# Shaping a minibinder against ribosomal protein bS6

An exposed β-strand poses a double problem for a binder: its backbone needs hydrogen-bond partners, while the side chains around it mix greasy surface with charge. The site considered here, on small ribosomal subunit protein bS6 from Alphaproteobacteria, is of this kind.

Target sequence: MYYENVFIFSGQLSQKSADDKLEESLEVIKKSGGKILKKESWGLRDLAYKIKKNSKGYYYMINCECKSSAFEEFHTKVKQDLSFLRFLNIKIKEVNKEASMLSESSEK

Starting binder, 93 residues: GLVLRLKFRNPARALMELLASQQITEGASAEFEDEDGNVWELTAEQMDELREALRESDIFVIEVDEEDPNKFRAIWTDANGNERVLTVRRVPQ

Folding the sequences together gives this model.
Amino acid sequence: MYYENVFIFSGQLSQKSADDKLEESLEVIKKSGGKILKKESWGLRDLAYKIKKNSKGYYYMINCECKSSAFEEFHTKVKQDLSFLRFLNIKIKEVNKEASMLSESSEK
Amino acid sequence: GLVLRLKFRNPARALMELLASQQITEGASAEFEDEDGNVWELTAEQMDELREALRESDIFVIEVDEEDPNKFRAIWTDANGNERVLTVRRVPQ
Repeated sequence: MYYENVFIFSGQLSQKSADDKLEESLEVIKKSGGKILKKESWGLRDLAYKIKKNSKGYYYMINCECKSSAFEEFHTKVKQDLSFLRFLNIKIKEVNKEASMLSESSEK
Repeated sequence: GLVLRLKFRNPARALMELLASQQITEGASAEFEDEDGNVWELTAEQMDELREALRESDIFVIEVDEEDPNKFRAIWTDANGNERVLTVRRVPQ
């Protein structure tokens, strides 16, 4: 099965720490048998409202191929770690090549 | 009211981007237009439910229905630990 995943990390992290957090998350998915197909960084962005006292977040989009069970451990990790602001997951039939409208608002 | 219009090949992707952007204004509705010109709607009441969901959960799962191409669902766990489901439907042409 194919998935699109959006990760939003605390903007209080350095860019390097946010990148490291993403790679840790991807390792959890890979260890569960997942394959990473596409990675996009959408940058450090202003949030429309604060999440866990953060006004900014680092946005990433990841396409992967894995079983739905691969996210069970990861969901627990998200709930326990305050540096995770949001995780959004969509099951898709094929990898989408469309550019995100969110990627165009990094100027702010 | 604000009416947010998005053009996506996959309307479930549009909902994901809406949630990620936090563009859920009190009293607003949303319309998603896919590449085929089909319109998908979130009513103001559904948008209010999503605003509340964003306060209760950090994790959202979006599922398309393999047997009904006219709907998809957003799924989260509320503050009480109960699974919540919101169904987005295609507006008839």

All structures and effects below were computed from predicted interfaces, not measured. Each mutant was made from the current lead and compared with it, beginning with the starting binder.

## 1. D58S

Against the target, the D58S mutant was predicted to perform on par with the current lead. In a binder loop, D58 had formed salt bridges with target K52 and R86. Serine gave these up but kept the backbone hydrogen bond to target F87, suggesting that the charge added little. D58 stayed.

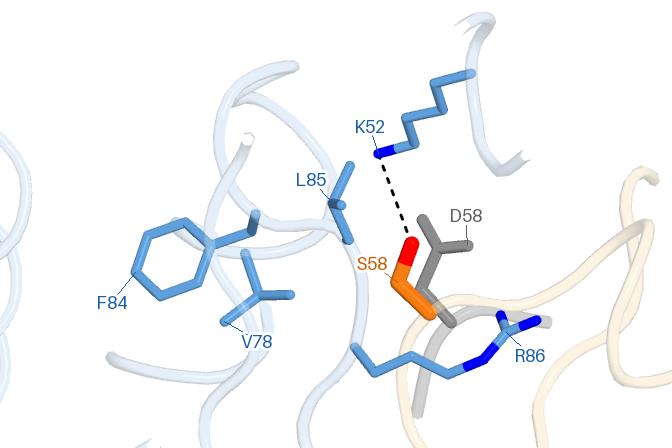
D58S, with the old side chain gray, the new one orange, and target residues including K52 and R86 blue. In every panel, a dashed line is a polar contact in that particular model; some don't hold up in repeat predictions, and the text doesn't count them.

## 2. L54I

L54I seemed inconsequential for predicted binding and was not kept. This residue in binder helix 2 exchanged packing against target R86 for packing against target Y49, while its backbone still bonded to R86. One contact may have compensated for the other.

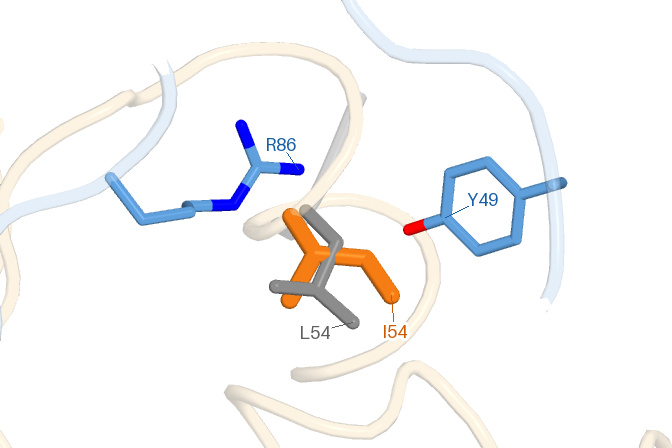
L54I beside target Y49 and R86.

## 3. F60H

The modelled interface after F60H was plausibly less stable. In binder strand 4, F60 had paired its backbone with target F87 and N89 and rested against target L88. The histidine mutant could not be placed reliably, so a poor match between its polar ring and that leucine is only an inference.

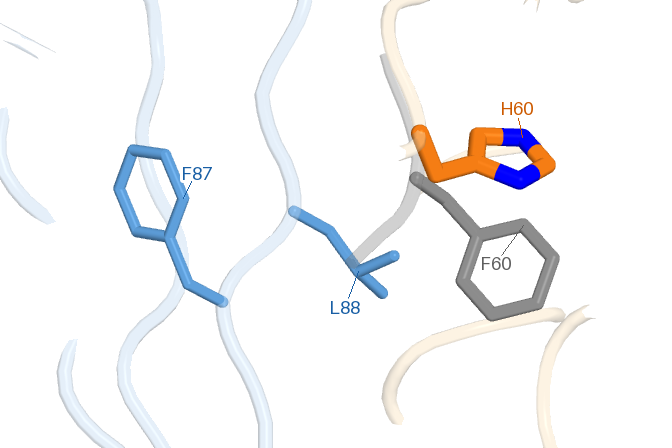
F60H with target F87 and L88.

## 4. A20Y

Predicted affinity after A20Y was essentially unaltered. In binder helix 1, the backbone of A20 had hydrogen-bonded to target Y59. Tyrosine instead lay against target I8, R86 and L88, while binder L54 lost its packing on R86. Gains and losses apparently cancelled, and alanine stayed.

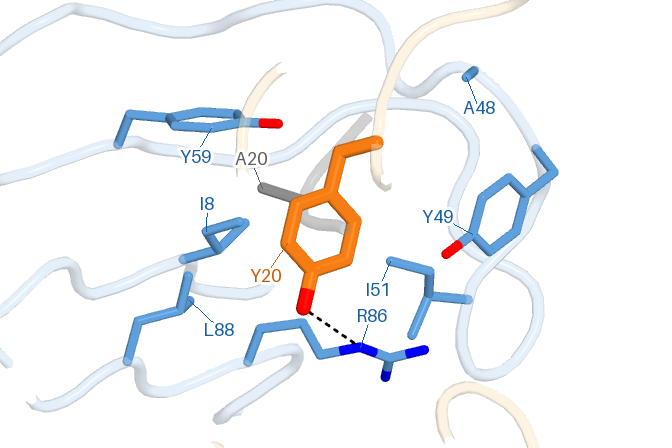
A20Y near target I8, Y59, R86 and L88, with the old binder laid onto the new pose.

## 5. V61L

V61L left computed binding unaffected. V61, in binder strand 4, had only grazed target H75 and N89, and the longer leucine packed against both. More hydrocarbon against these polar side chains seemed to offer no advantage, and the current lead stood.

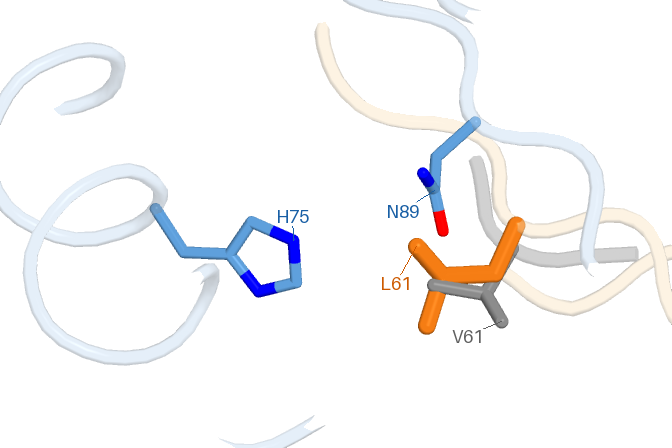
V61L beside target H75 and N89.

## 6. F60Y

The F60Y mutant was predicted to perform worse than the current lead. It added a hydroxyl to the strand 4 ring that had packed against target L88. Burying that group without a partner could be costly, but no trustworthy arrangement of the complex emerged to confirm this.

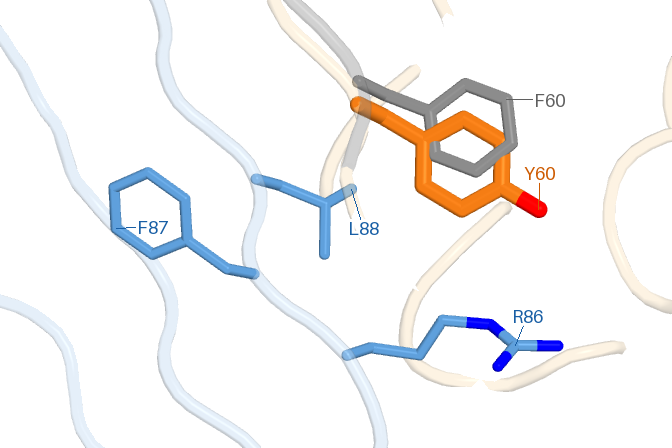
F60Y with target R86, F87 and L88.

## 7. V61T

V61T appeared highly favorable to predicted binding, and this mutant became the current lead. Threonine is about the size of valine, but its hydroxyl turned a glancing contact with target N89 into a hydrogen bond. Elsewhere, binder M16 gained packing on N89 and binder Q22 bonded to the backbone of target A48, while binder D58 lost its salt bridge to target R86. Since leucine had changed little, polarity probably mattered more than bulk.

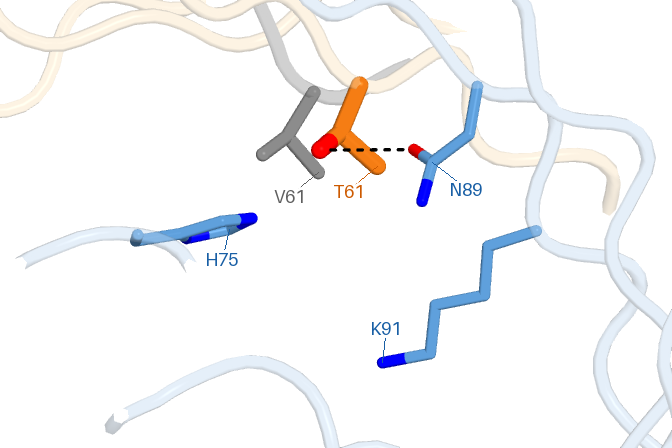
V61T among target H75, N89 and K91.

## 8. E17F

The modelled interface after E17F was plausibly more stable, and the mutation was carried forward. In the starting binder, this helix 1 glutamate had bonded to target S100 and M101, but with V61T in place it had no persistent partner. Nor did phenylalanine. Binder E63 gained packing on target K91, yet the contacts did not clearly explain the improvement.

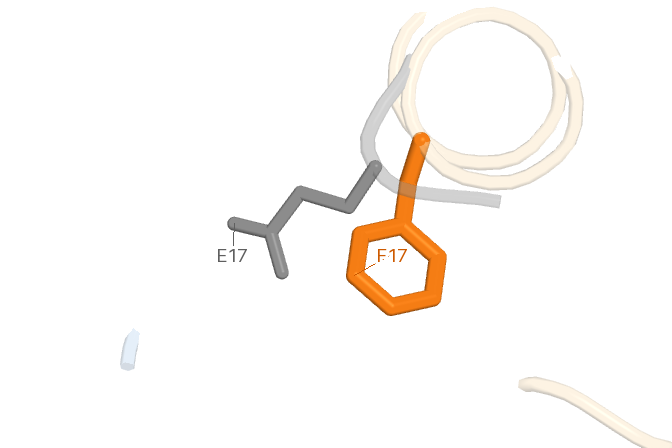
E17F, with no target residue near enough to be drawn.

## 9. A20P

Predicted affinity after A20P was severely compromised. The backbone bond to target Y59 gave way to one with target A48, and the binder shifted. Despite new contacts elsewhere, binder M16 lost its packing on target N89 and I90, as did binder L19 on target L88. Proline lacks an amide hydrogen and may have distorted helix 1.

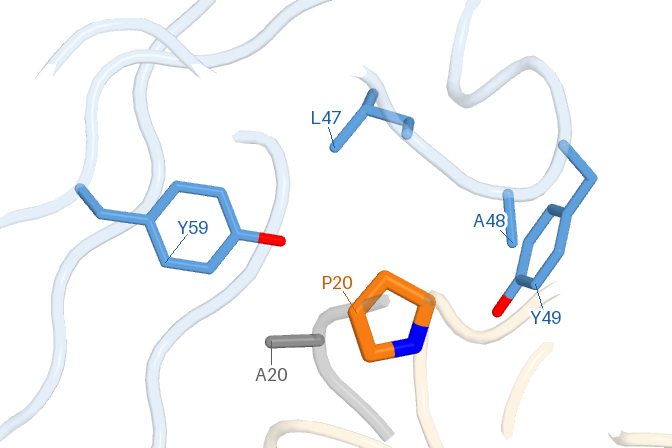
A20P near target A48 and Y59, with the old binder laid onto the new pose.

## 10. E66Y

On balance, E66Y left expected binding unaffected. In the current lead this loop glutamate lay against target K93, whereas tyrosine lay against target I92. The two contacts seemed interchangeable, and E66 stayed.

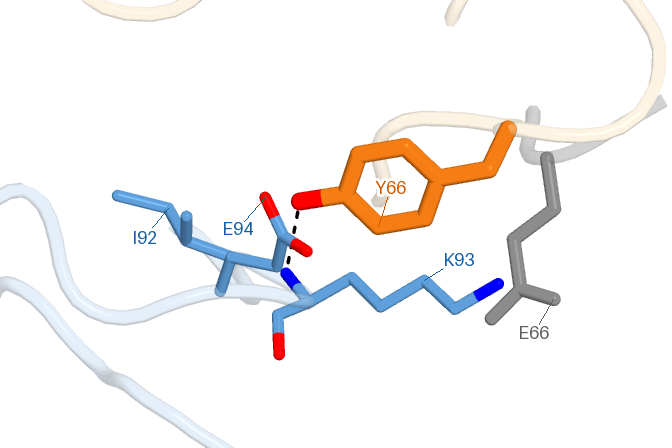
E66Y beside target I92, K93 and E94.

## 11. F60V

The F60V mutant roughly matched the current lead in the predictions and was not adopted. Valine preserved the backbone bonds to target F87 and N89 and the packing on target L88, although binder L19 lost touch with L88 amid other rearrangements. Set beside histidine and tyrosine, this suggested that the position needed a nonpolar side chain more than a ring.

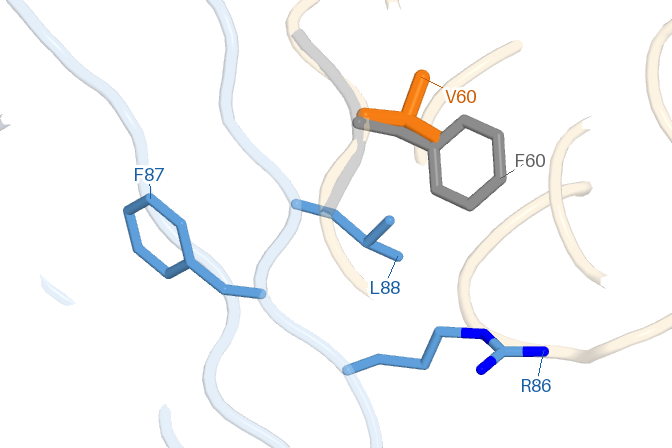
F60V with target R86, F87 and L88.

## 12. Q22P

Placed in the current lead, Q22P appeared highly unfavorable to predicted binding. This loop glutamine had nestled against target L47, A48 and Y49, hydrogen-bonding to the backbone of the last two. The mutant had no dependable placement, but proline presumably could not supply those bonds and may also have strained the binder loop.

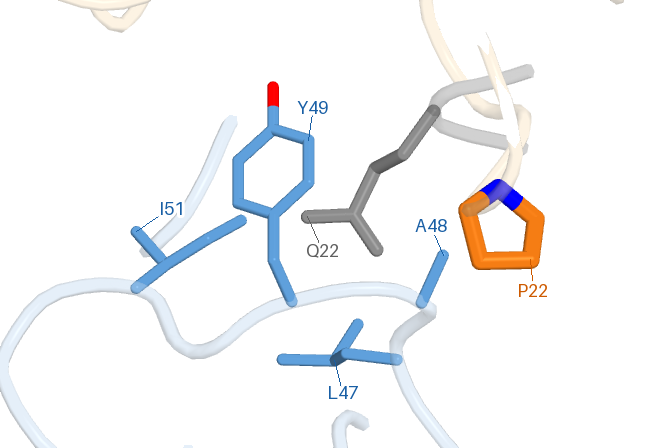
Q22P laid onto the earlier design's pose, near target L47, A48, Y49 and I51.

## 13. R13Y

The computed interface after R13Y was plausibly less stable. From binder helix 1, R13 had formed a salt bridge with target E4 and touched target I90. Tyrosine hydrogen-bonded to E4 and packed more widely, reaching target I92 and M101. Even with gains elsewhere, this apparently did not repay the loss of positive charge.

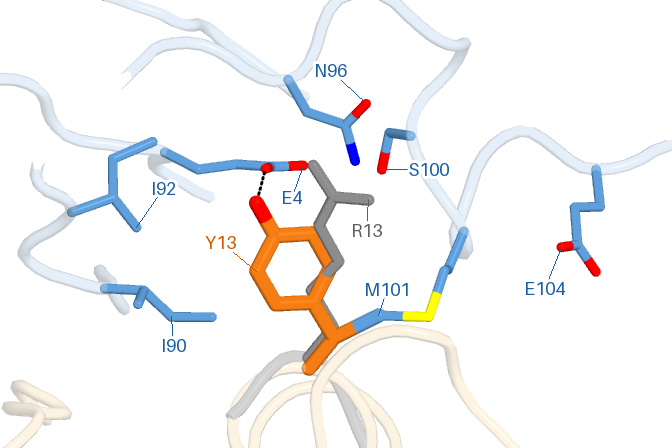
R13Y among target E4, I90, I92 and M101.

## 14. V64P

Predicted affinity improved with V64P, which joined the current lead. In binder strand 4, valine had only brushed target K91, and proline brushed both K91 and K93. Binder M16 gained packing on target M101, while binder E63 lost a salt bridge to K91 and binder E66 its contact with K93. Proline may have steadied a useful backbone shape, but the contacts alone did not account for the gain.

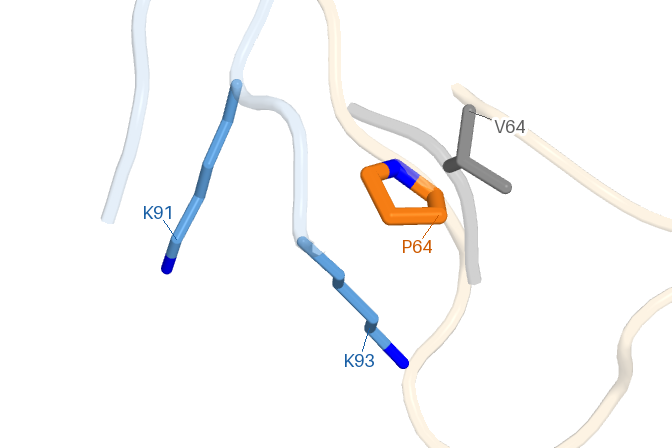
V64P beside target K91 and K93.

## 15. R13D

The verdict on R13D was far poorer predicted binding. By now, binder R13 formed salt bridges with target E4 and E104, packed on target I90 and bonded to the backbone of target A99. Aspartate lost these contacts and put a negative charge near E4. Repulsion probably added to the penalty for removing arginine.

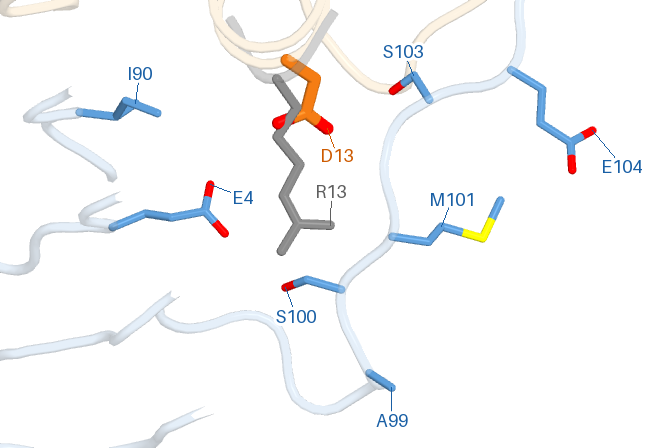
R13D among target E4, I90, A99 and E104.

## 16. F17E

The F17E mutant was predicted to perform far worse than the current lead. Binder F17 now rested on target S105, and the restored glutamate bonded to target S106 instead. Binder F8 and R13 lost their contacts with target E104, and binder A12 left target I90. In keeping with the earlier gain from E17F, an acid here may have unsettled helix 1 near the target's acidic residues.

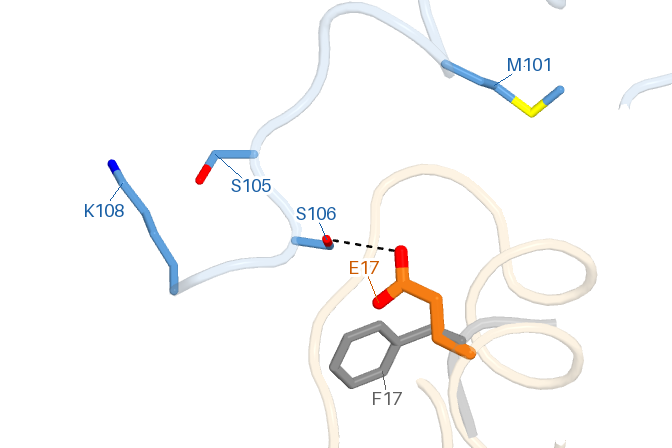
F17E near target M101, S105, S106 and K108.

## 17. M16R

M16R seemed to matter little for modelled binding. From helix 1, binder M16 had spread across target E4, V6, L88, N89, I90 and M101. Arginine kept part of that packing, reached target W42, and added a salt bridge to E4 and a bond to the M101 backbone. These polar gains may have offset lost packing, including that of binder A12 and R13 on target I90. Methionine stayed.

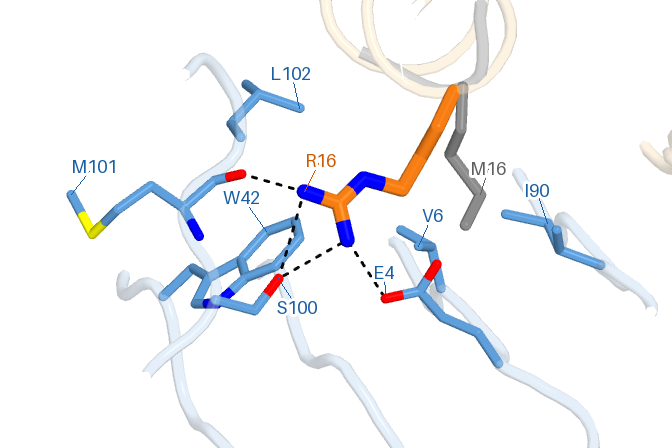
M16R among target E4, V6, W42, I90 and M101.

## 18. T61K

The predicted interface after T61K was plausibly less stable. Threonine had hydrogen-bonded from binder strand 4 to target N89, which lysine scarcely touched. Polarity alone therefore seemed insufficient: a short side chain probably held its bonding group where the long, flexible lysine could not.

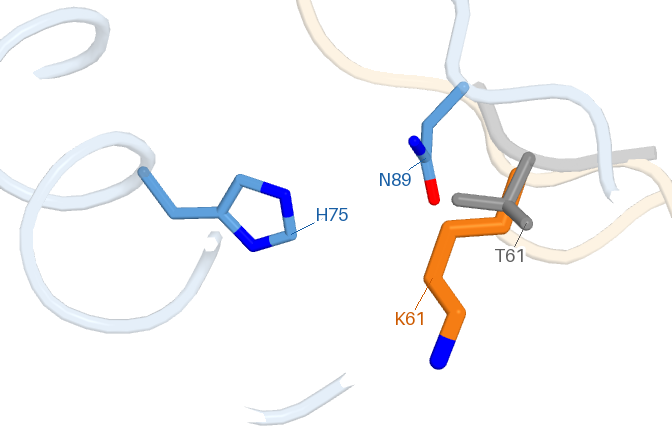
T61K beside target H75 and N89.

## 19. D58I

Expected affinity after D58I was about the same, so D58 remained. Isoleucine replaced the loop's salt bridge to target K52 with packing on target K52 and R86, and kept the backbone bond to target F87. As with serine, the backbone seemed to count for more than the side chain.

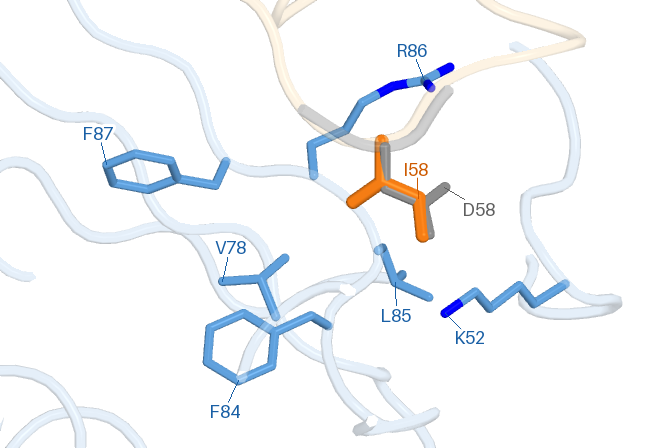
D58I with target K52, R86 and F87.

## What this target wants from a binder

The best design overall was V61T/E17F/V64P, which had a confidently modelled interface and was predicted to bind far better than the starting binder.

Final sequence: GLVLRLKFRNPARALMFLLASQQITEGASAEFEDEDGNVWELTAEQMDELREALRESDIFTIEPDEEDPNKFRAIWTDANGNERVLTVRRVPQ

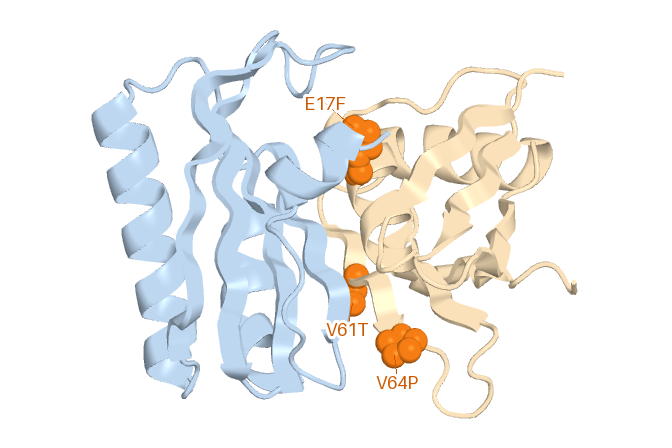
The whole final complex, with the target pale blue, the binder pale orange and the side chains changed by V61T/E17F/V64P as orange spheres.

The predictions favored a binder whose residues 58, 60 and 62 paired their backbone with the target strand carrying F87, N89 and K91. Along that stretch of the binder, they preferred nonpolar phenylalanine or valine at 60, threonine at 61 to bond with target N89, and proline over valine at 64.

On binder helix 1, they favored arginine at 13, facing target E4 and E104, and phenylalanine over glutamate at 17. Either methionine or arginine at 16 could cover target V6 and I90, while binder Q22 secured the backbone of target A48 and Y49. Binder positions 54, 58 and 66 tolerated the replacements tried.

The predictions argued against histidine or tyrosine at binder position 60, lysine at 61, tyrosine at 13, and especially acids at 13 or 17 and proline at 20 or 22.